# Designing a nanobody against a phage XkdN-like protein

The target is a phage XkdN-like protein from an unclassified Veillonella, possibly a single domain of it. The site combines helices bearing nonpolar and charged side chains with a short loop and the C-terminal tail.

Target sequence: MAKVTLEQLLEKKLADGFKSVDVPVESLGGEITIVKQPLTTVIRLLDDSGADVTMSERMAQMAELIYTCVPLFKNKELQAKYECAEPYDVVFKVLDDNLGDIETIANAIFGLYGMDDGELLKK

Starting nanobody: QVQLQESGGGLVQPGGSLRLSCAASGSISRILLMGWYRQAPGKQREQVATIVLNGSAVYADSVKGRFTISRDNAKNTVYLQMNSLKPEDTAVYYCNAFYKAPSGWFDWSWGQGTQVTVSS

Modelled complex:
């Protein structure tokens, strides 16, 4: 096995720092870019909801995750056009006719962390 | 549905160790991550340790270096190894799992909790 070089690590660091994917979104008729965030950020956005979380609270949690990972949704002009009370409201308002698109984007985000299959406890 | 069963809690002296277990059953093939939370009397539930599919783990700052989360896929079980225990670690420890329900939406499942008491 060849030794890892400094150049290999420098290239890896740059690639990891800019890791992103383009996701086709049916309701938008095109692709959006999602950008990998620190894992600790994603875990904190997913945690602490407790056992009594309502459906609307779970939907808000997913919207905040998507907002955090999708640069396009952070645009203030877009948020103003859709009259968002909270910044992450833009996610529901832009995609409000297709909850399947929210799921698609969330799955793509999880894929950046190797969570594509949803099989933490494989045989 | 994902069902979770914790075990391994108990009374231990400061500096001691315990290993908590969380056995998962049901729709376990859809679990995306599992973790441990704790709640001390009069405090809010806090994240302790989380493990994801690629084996990466995230720890609360207060437990880094002392606690280790791990998994045994053959037993469908996640563990929390707790070393160098302090009285501040006294709490009910809850296992949880985040999973993609068959409906296509994401959901959480929680265990019933196991008491850990660190006392001289």
């Amino acid at each position: 096995m060849a030794k890892v070089t400094l150049e290999q690590l420098l290239e890896k660091k740059l690639a990891d720092g800019f890791k992103s994917v383009d996701v086709p979104v049916e309701s938008l008729g095109g692709e959006i870019t999602i950008v990998k965030q620190p894992l600790t950020t994603v875990i904190r956005l997913l945690d602490d909801s407790g056992a009594d979380v309502t459906m609307s609270e779970r939907m808000a949690q997913m919207a905040e995750l998507i907002y955090t990972c999708v640069p396009l949704f952070k645009n203030k002009e877009l948020q103003a056009k859709y009259e968002c009370a909270e910044p992450y409201d833009v996610v529901f308002k832009v995609l409000d006719d297709n909850l399947g698109d929210i799921e698609t984007i969330a799955n793509a985000i999880f894929g950046l962390y190797g969570m594509d299959d949803g099989e933490l406890l494989k045989k | 549905q994902v069902q979770l069963q914790e075990s391994g809690g108990g009374l231990v002296q400061p500096g001691g160790s315990l290993r908590l277990s969380c056995a998962a059953s049901g729709s376990i093939s859809r679990i995306l991550l599992m973790g441990w939370y704790r709640q001390a009397p009069g405090k809010q539930r806090e994240q302790v340790a989380t493990i994801v599919l690629n084996g990466s783990a995230v720890y609360a700052d207060s437990v880094k270096g002392r606690f280790t989360i791990s998994r045994d896929n053959a037993k469908n079980t996640v563990y929390l190894q707790m070393n160098s225990l302090k009285p501040e670690d006294t709490a009910v420890y809850y296992c949880n799992a985040f999973y993609k329900a068959p409906s296509g939406w994401f959901d959480w499942s929680w265990g019933q909790g196991t008491q850990v008491t660190v006392s001289s």

All structures and effects on binding described here are computed predictions, not laboratory measurements. Residues are numbered sequentially along each chain, without an antibody scheme, and substitutions are always in the binder.

## Round 1

Problem: Do I to R at position 51, K to E at 100, F to L at 106 and D to N at 107 strengthen predicted binding over the start?

Solution: No, predicted binding weakens greatly, and no reliable complex emerges. Binder K100 and D107 originally form salt bridges with target E103 and R58, while binder F106 rests against target M62, A106 and F110. Reversing one charge, removing another and losing the ring may all contribute.

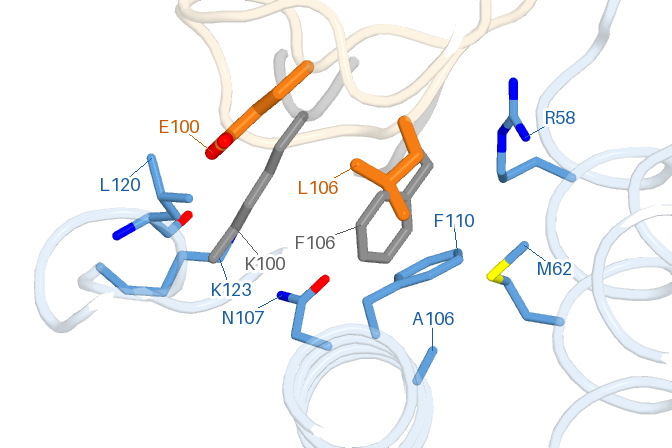
Substitutions F to L at 106 and K to E at 100, old side chains gray and new orange, with target residues including M62 and F110 in blue. Dashes in these pictures mark polar contacts in a single prediction; the text goes by what most predictions agree on, which may be fewer bonds.

## Round 2

Problem: Might V to I at position 52 be expected to bind more poorly?

Solution: No; it is predicted to bind better and becomes the working design. In CDR2, valine touches target M115, whereas isoleucine also reaches target L39 and Y113. Its extra carbon probably fills this nonpolar patch more completely.

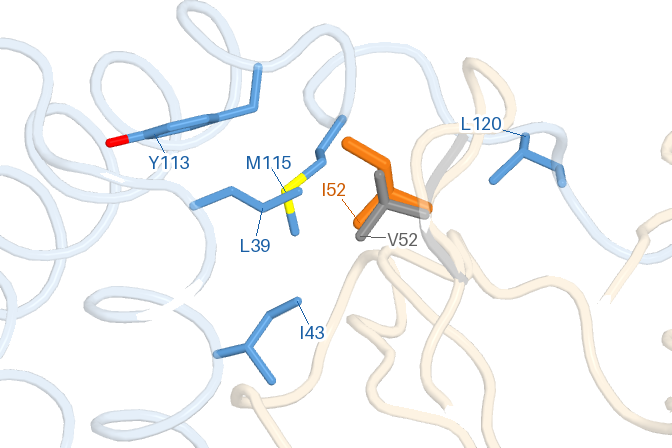
V to I at position 52, with target L39, Y113 and M115.

## Round 3

Problem: Does W to Y at position 108 compromise modelled binding?

Solution: No, it is a predicted improvement and is kept. The CDR3 tryptophan lies against target L46, D48 and R58. Tyrosine hydrogen-bonds to target Q61 and the L46 backbone, suggesting that a hydroxyl-bearing ring suits this partly polar spot.

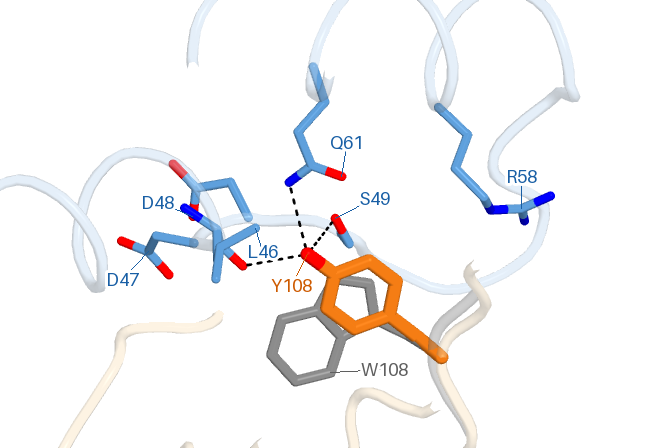
W to Y at position 108, with target L46, R58 and Q61.

## Round 4

Problem: Predict how S to Y at position 29, L to K at 32, W to F at 105 and D to W at 107 affect complex formation.

Solution: It is predicted to be disfavoured. Binder K32 gains hydrogen bonds to the target backbone but loses leucine's contact with target F110. Binder W107 touches target R58 without the former salt bridge. Either loss could matter.

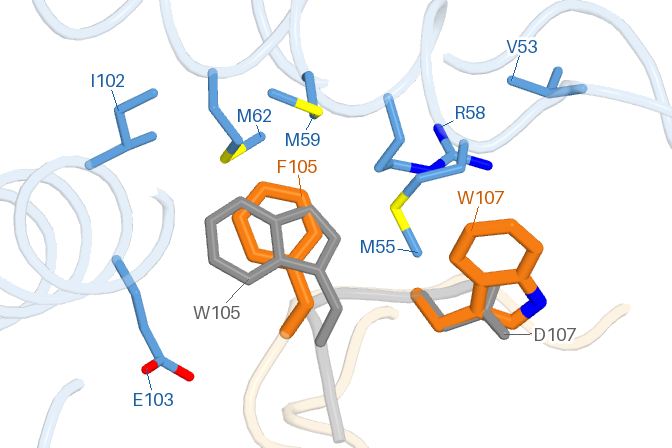
W to F at 105 and D to W at 107, with target M55, R58 and M62.

## Round 5

Problem: Evaluate L to K at position 32 alone: better binder, worse binder, or equivalent?

Solution: A far worse binder, by prediction. This CDR1 leucine nestles against target F110 and M115; lysine offers only a hydrogen bond to the M115 backbone. A charge probably suits this greasy surface poorly.

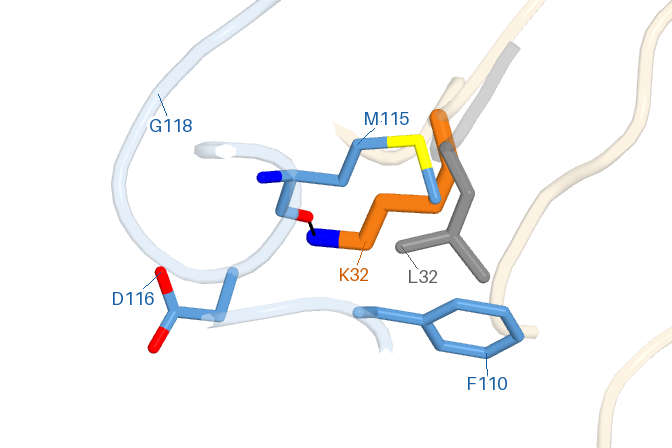
L to K at position 32, with target F110 and M115.

## Round 6

Problem: What verdict would you give G to R at position 26, I to Q at 52, K to N at 100 and F to L at 106?

Solution: Very unfavourable; computed binding falls sharply, leaving no trustworthy pose. The set puts a polar group by target L39 and M115, removes the charge paired with target E103 and takes a ring away from target F110. The individual costs cannot be separated.

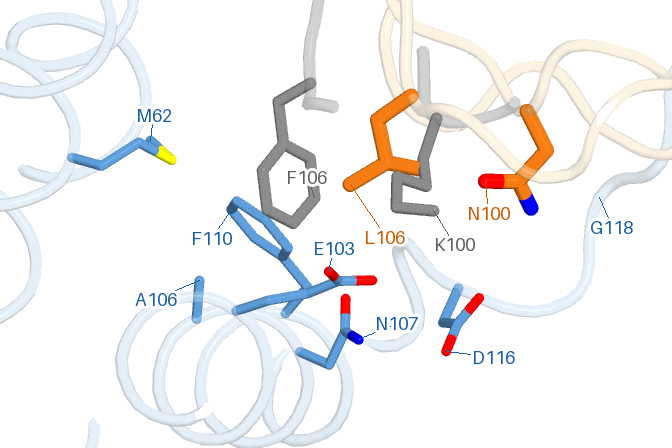
F to L at 106 and K to N at 100, overlaid on the earlier pose, with target M62, E103 and F110.

## Round 7

Problem: Does I to F at position 28 bring stronger predicted binding than the working design's?

Solution: No, predicted binding weakens. Isoleucine only grazes target L120, while phenylalanine contacts target K123 and adds a backbone hydrogen bond. Elsewhere, binder R30 loses its salt bridge and binder V58 leaves target I43. These mixed changes offer no clear explanation.

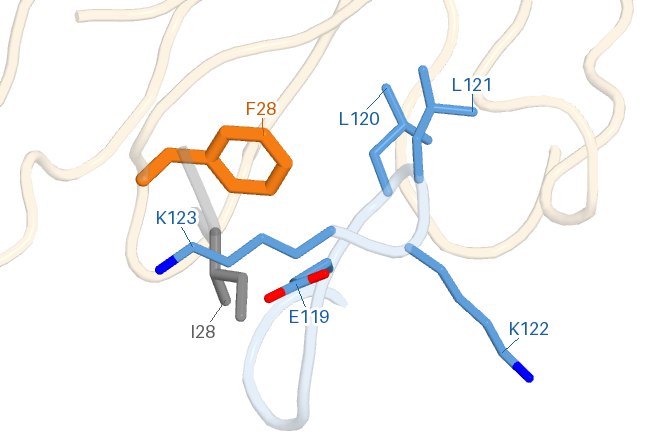
I to F at position 28, with target L120 and K123.

## Round 8

Problem: Might R to S at position 30, I to V at 52, S to E at 56 and Y to W at 108 be expected to impair binding?

Solution: Yes, much poorer binding is expected. Two earlier gains are undone: binder V52 misses target Y113, and binder W108 lacks the hydrogen bond to target Q61. Serine also gives up arginine's links to target N107 and D116.

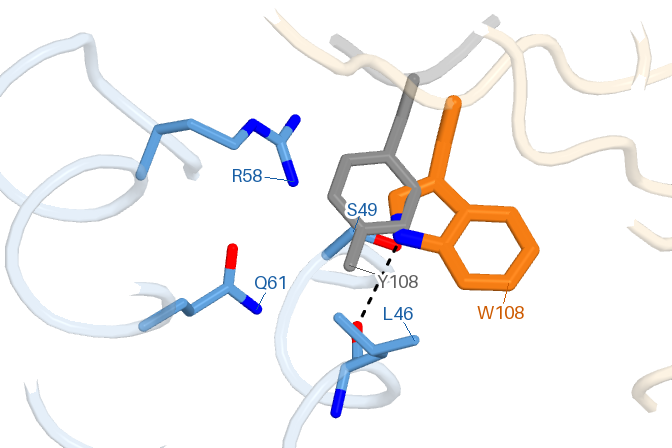
Y to W at position 108, with target L46, R58 and Q61.

## Round 9

Problem: Does R to I at position 30 compromise modelled binding?

Solution: No, the prediction roughly matches the working design, which stays unchanged. Isoleucine still touches target D116 but loses the salt bridge there and the hydrogen bond to target N107. Those polar links appear dispensable, so their loss is unlikely to explain round 5.

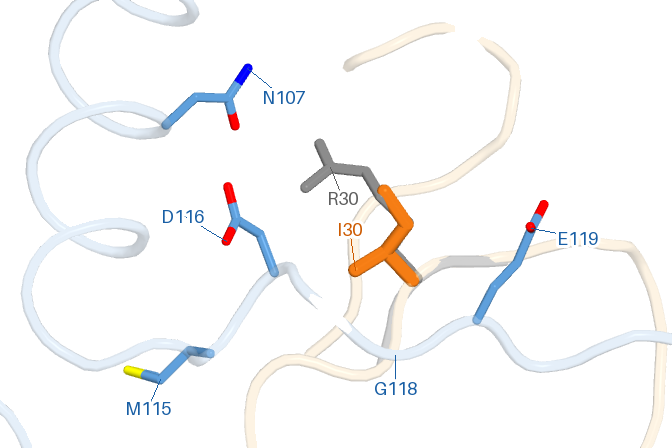
R to I at position 30, with target N107 and D116.

## Round 10

Problem: Predict the effect on complex formation of I to V at position 28, L to F at 32, F to M at 98 and D to I at 107.

Solution: It is predicted to be strongly disfavoured, with no dependable pose to inspect. Binder L32 and F98 both ordinarily touch target F110, so reshaping them may spoil a shared fit. Isoleucine also cannot pair with target R58 as aspartate does.

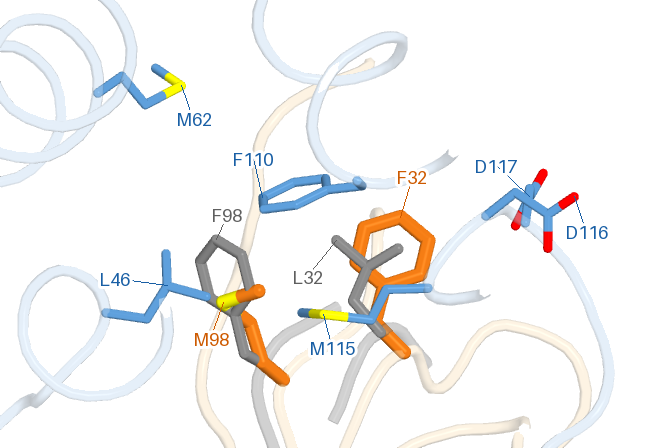
L to F at 32 and F to M at 98, with target L46, F110 and M115.

## Round 11

Problem: Evaluate S to R at position 29, R to P at 30, I to A at 52 and N to D at 54: better, worse, or equivalent?

Solution: A far worse predicted binder, whose placement is uncertain. Alanine is probably too short to span target L39, Y113 and M115, and proline may distort CDR1, but neither is tested alone.

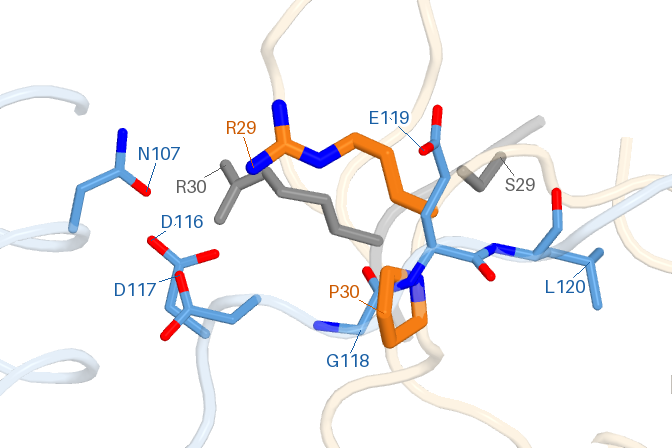
R to P at 30 and S to R at 29, overlaid on the earlier pose, with target N107, D116 and E119.

## Round 12

Problem: What verdict would you give L to H at position 32?

Solution: Unfavourable; modelled binding goes down. Histidine keeps contact with target F110 but trades packing against target M115 for a hydrogen bond to its backbone. Retaining that first contact may explain why it costs less than lysine.

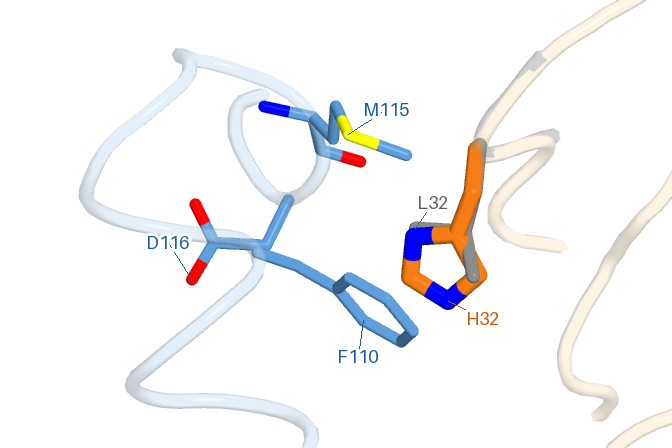
L to H at position 32, with target F110, M115 and D116.

## Round 13

Problem: Do I to G at position 28, L to P at 33, L to F at 53 and W to F at 105 bring stronger predicted binding?

Solution: Yes, stronger binding is predicted, and all four are carried forward. Binder G28 forms a backbone hydrogen bond with target L121, perhaps helped by glycine's flexibility. Binder P33, F53 and F105 keep their predecessors' contacts and add target I43, G118 and M59, respectively. The credit belongs to the set.

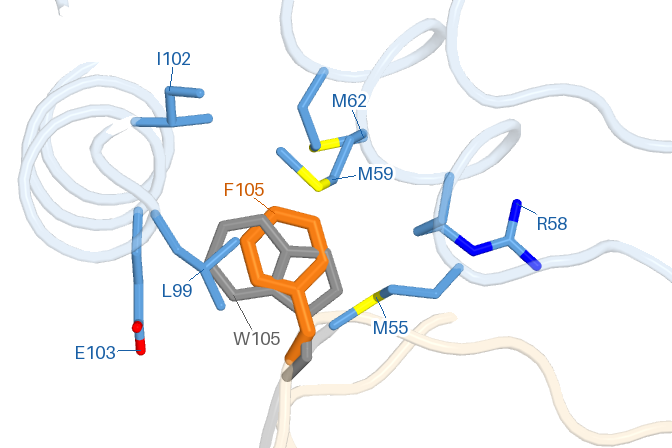
W to F at position 105, with target M55, M59, M62 and I102.

## Round 14

Problem: Might I to V at position 52 now be expected to bind more poorly?

Solution: Yes, poorer binding is expected. Valine keeps target M115 but loses L39 and Y113, mirroring round 2. A new hydrogen bond from binder N54 to the target Y113 backbone apparently cannot compensate.

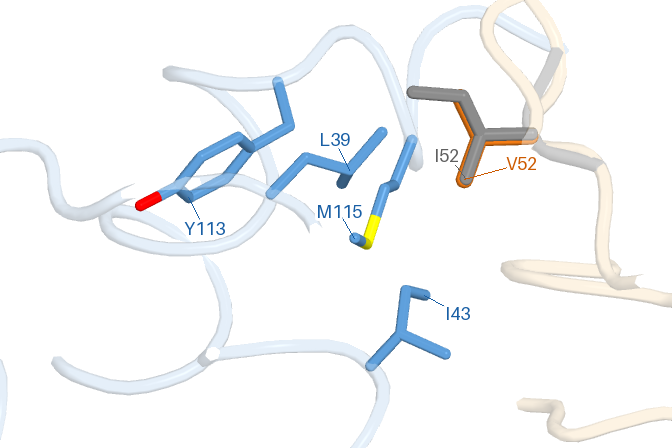
I to V at position 52, with target L39, Y113 and M115.

## Round 15

Problem: Does Y to W at position 108 compromise modelled binding?

Solution: Yes, predicted binding suffers. Both rings hydrogen-bond to the target L46 backbone, but tryptophan loses contact with target D48 and Q61. Together with round 3, this points to the Q61 hydrogen bond as tyrosine's likely advantage.

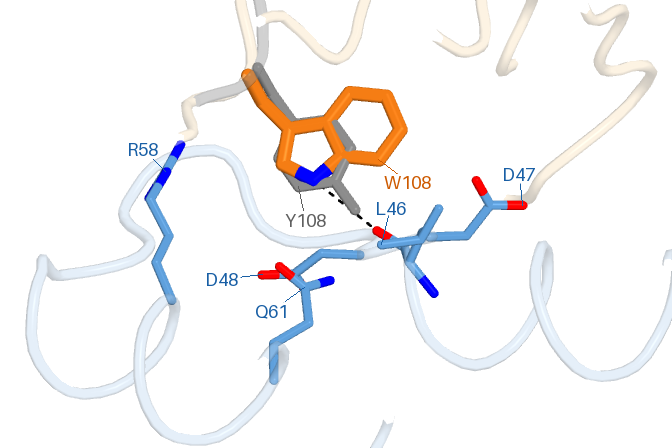
Y to W at position 108, with target L46, D48 and Q61.

## What the predictions favour

The best design comes from round 13 and carries G28, P33, I52, F53, F105 and Y108. It is predicted to bind far better than the start, with moderate confidence in its interface.

Final nanobody: QVQLQESGGGLVQPGGSLRLSCAASGSGSRILPMGWYRQAPGKQREQVATIIFNGSAVYADSVKGRFTISRDNAKNTVYLQMNSLKPEDTAVYYCNAFYKAPSGFFDYSWGQGTQVTVSS

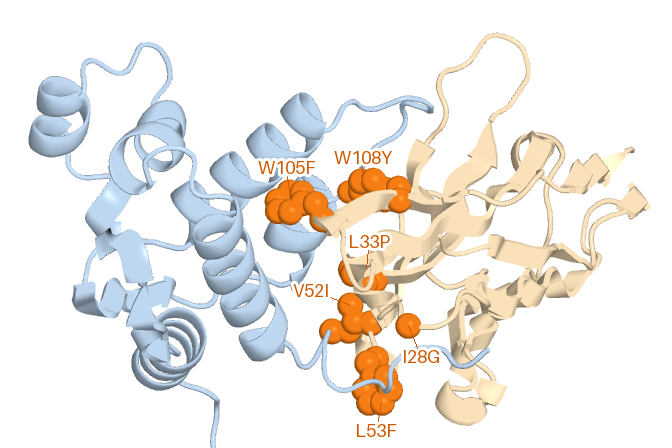
The final complex, target pale blue and binder pale orange, with side chains that differ from the start as orange spheres.

Single substitutions give the clearest guidance. The predictions favour binder leucine at 32 against target F110 and M115, isoleucine at 52 across target L39, Y113 and M115, and tyrosine at 108 reaching target Q61. Binder position 30 tolerates losing its charge.

Less directly, they favour aromatic binder residues at 98, 105 and 106 around target M62, binder K100 and D107 paired with target E103 and R58, and a CDR1 backbone able to bond with the target's tail. They disfavour lysine or histidine at binder position 32, valine at 52, phenylalanine at 28 and tryptophan at 108. Above all, they argue against trading snug nonpolar packing for a hydrogen bond at positions 32 and 52.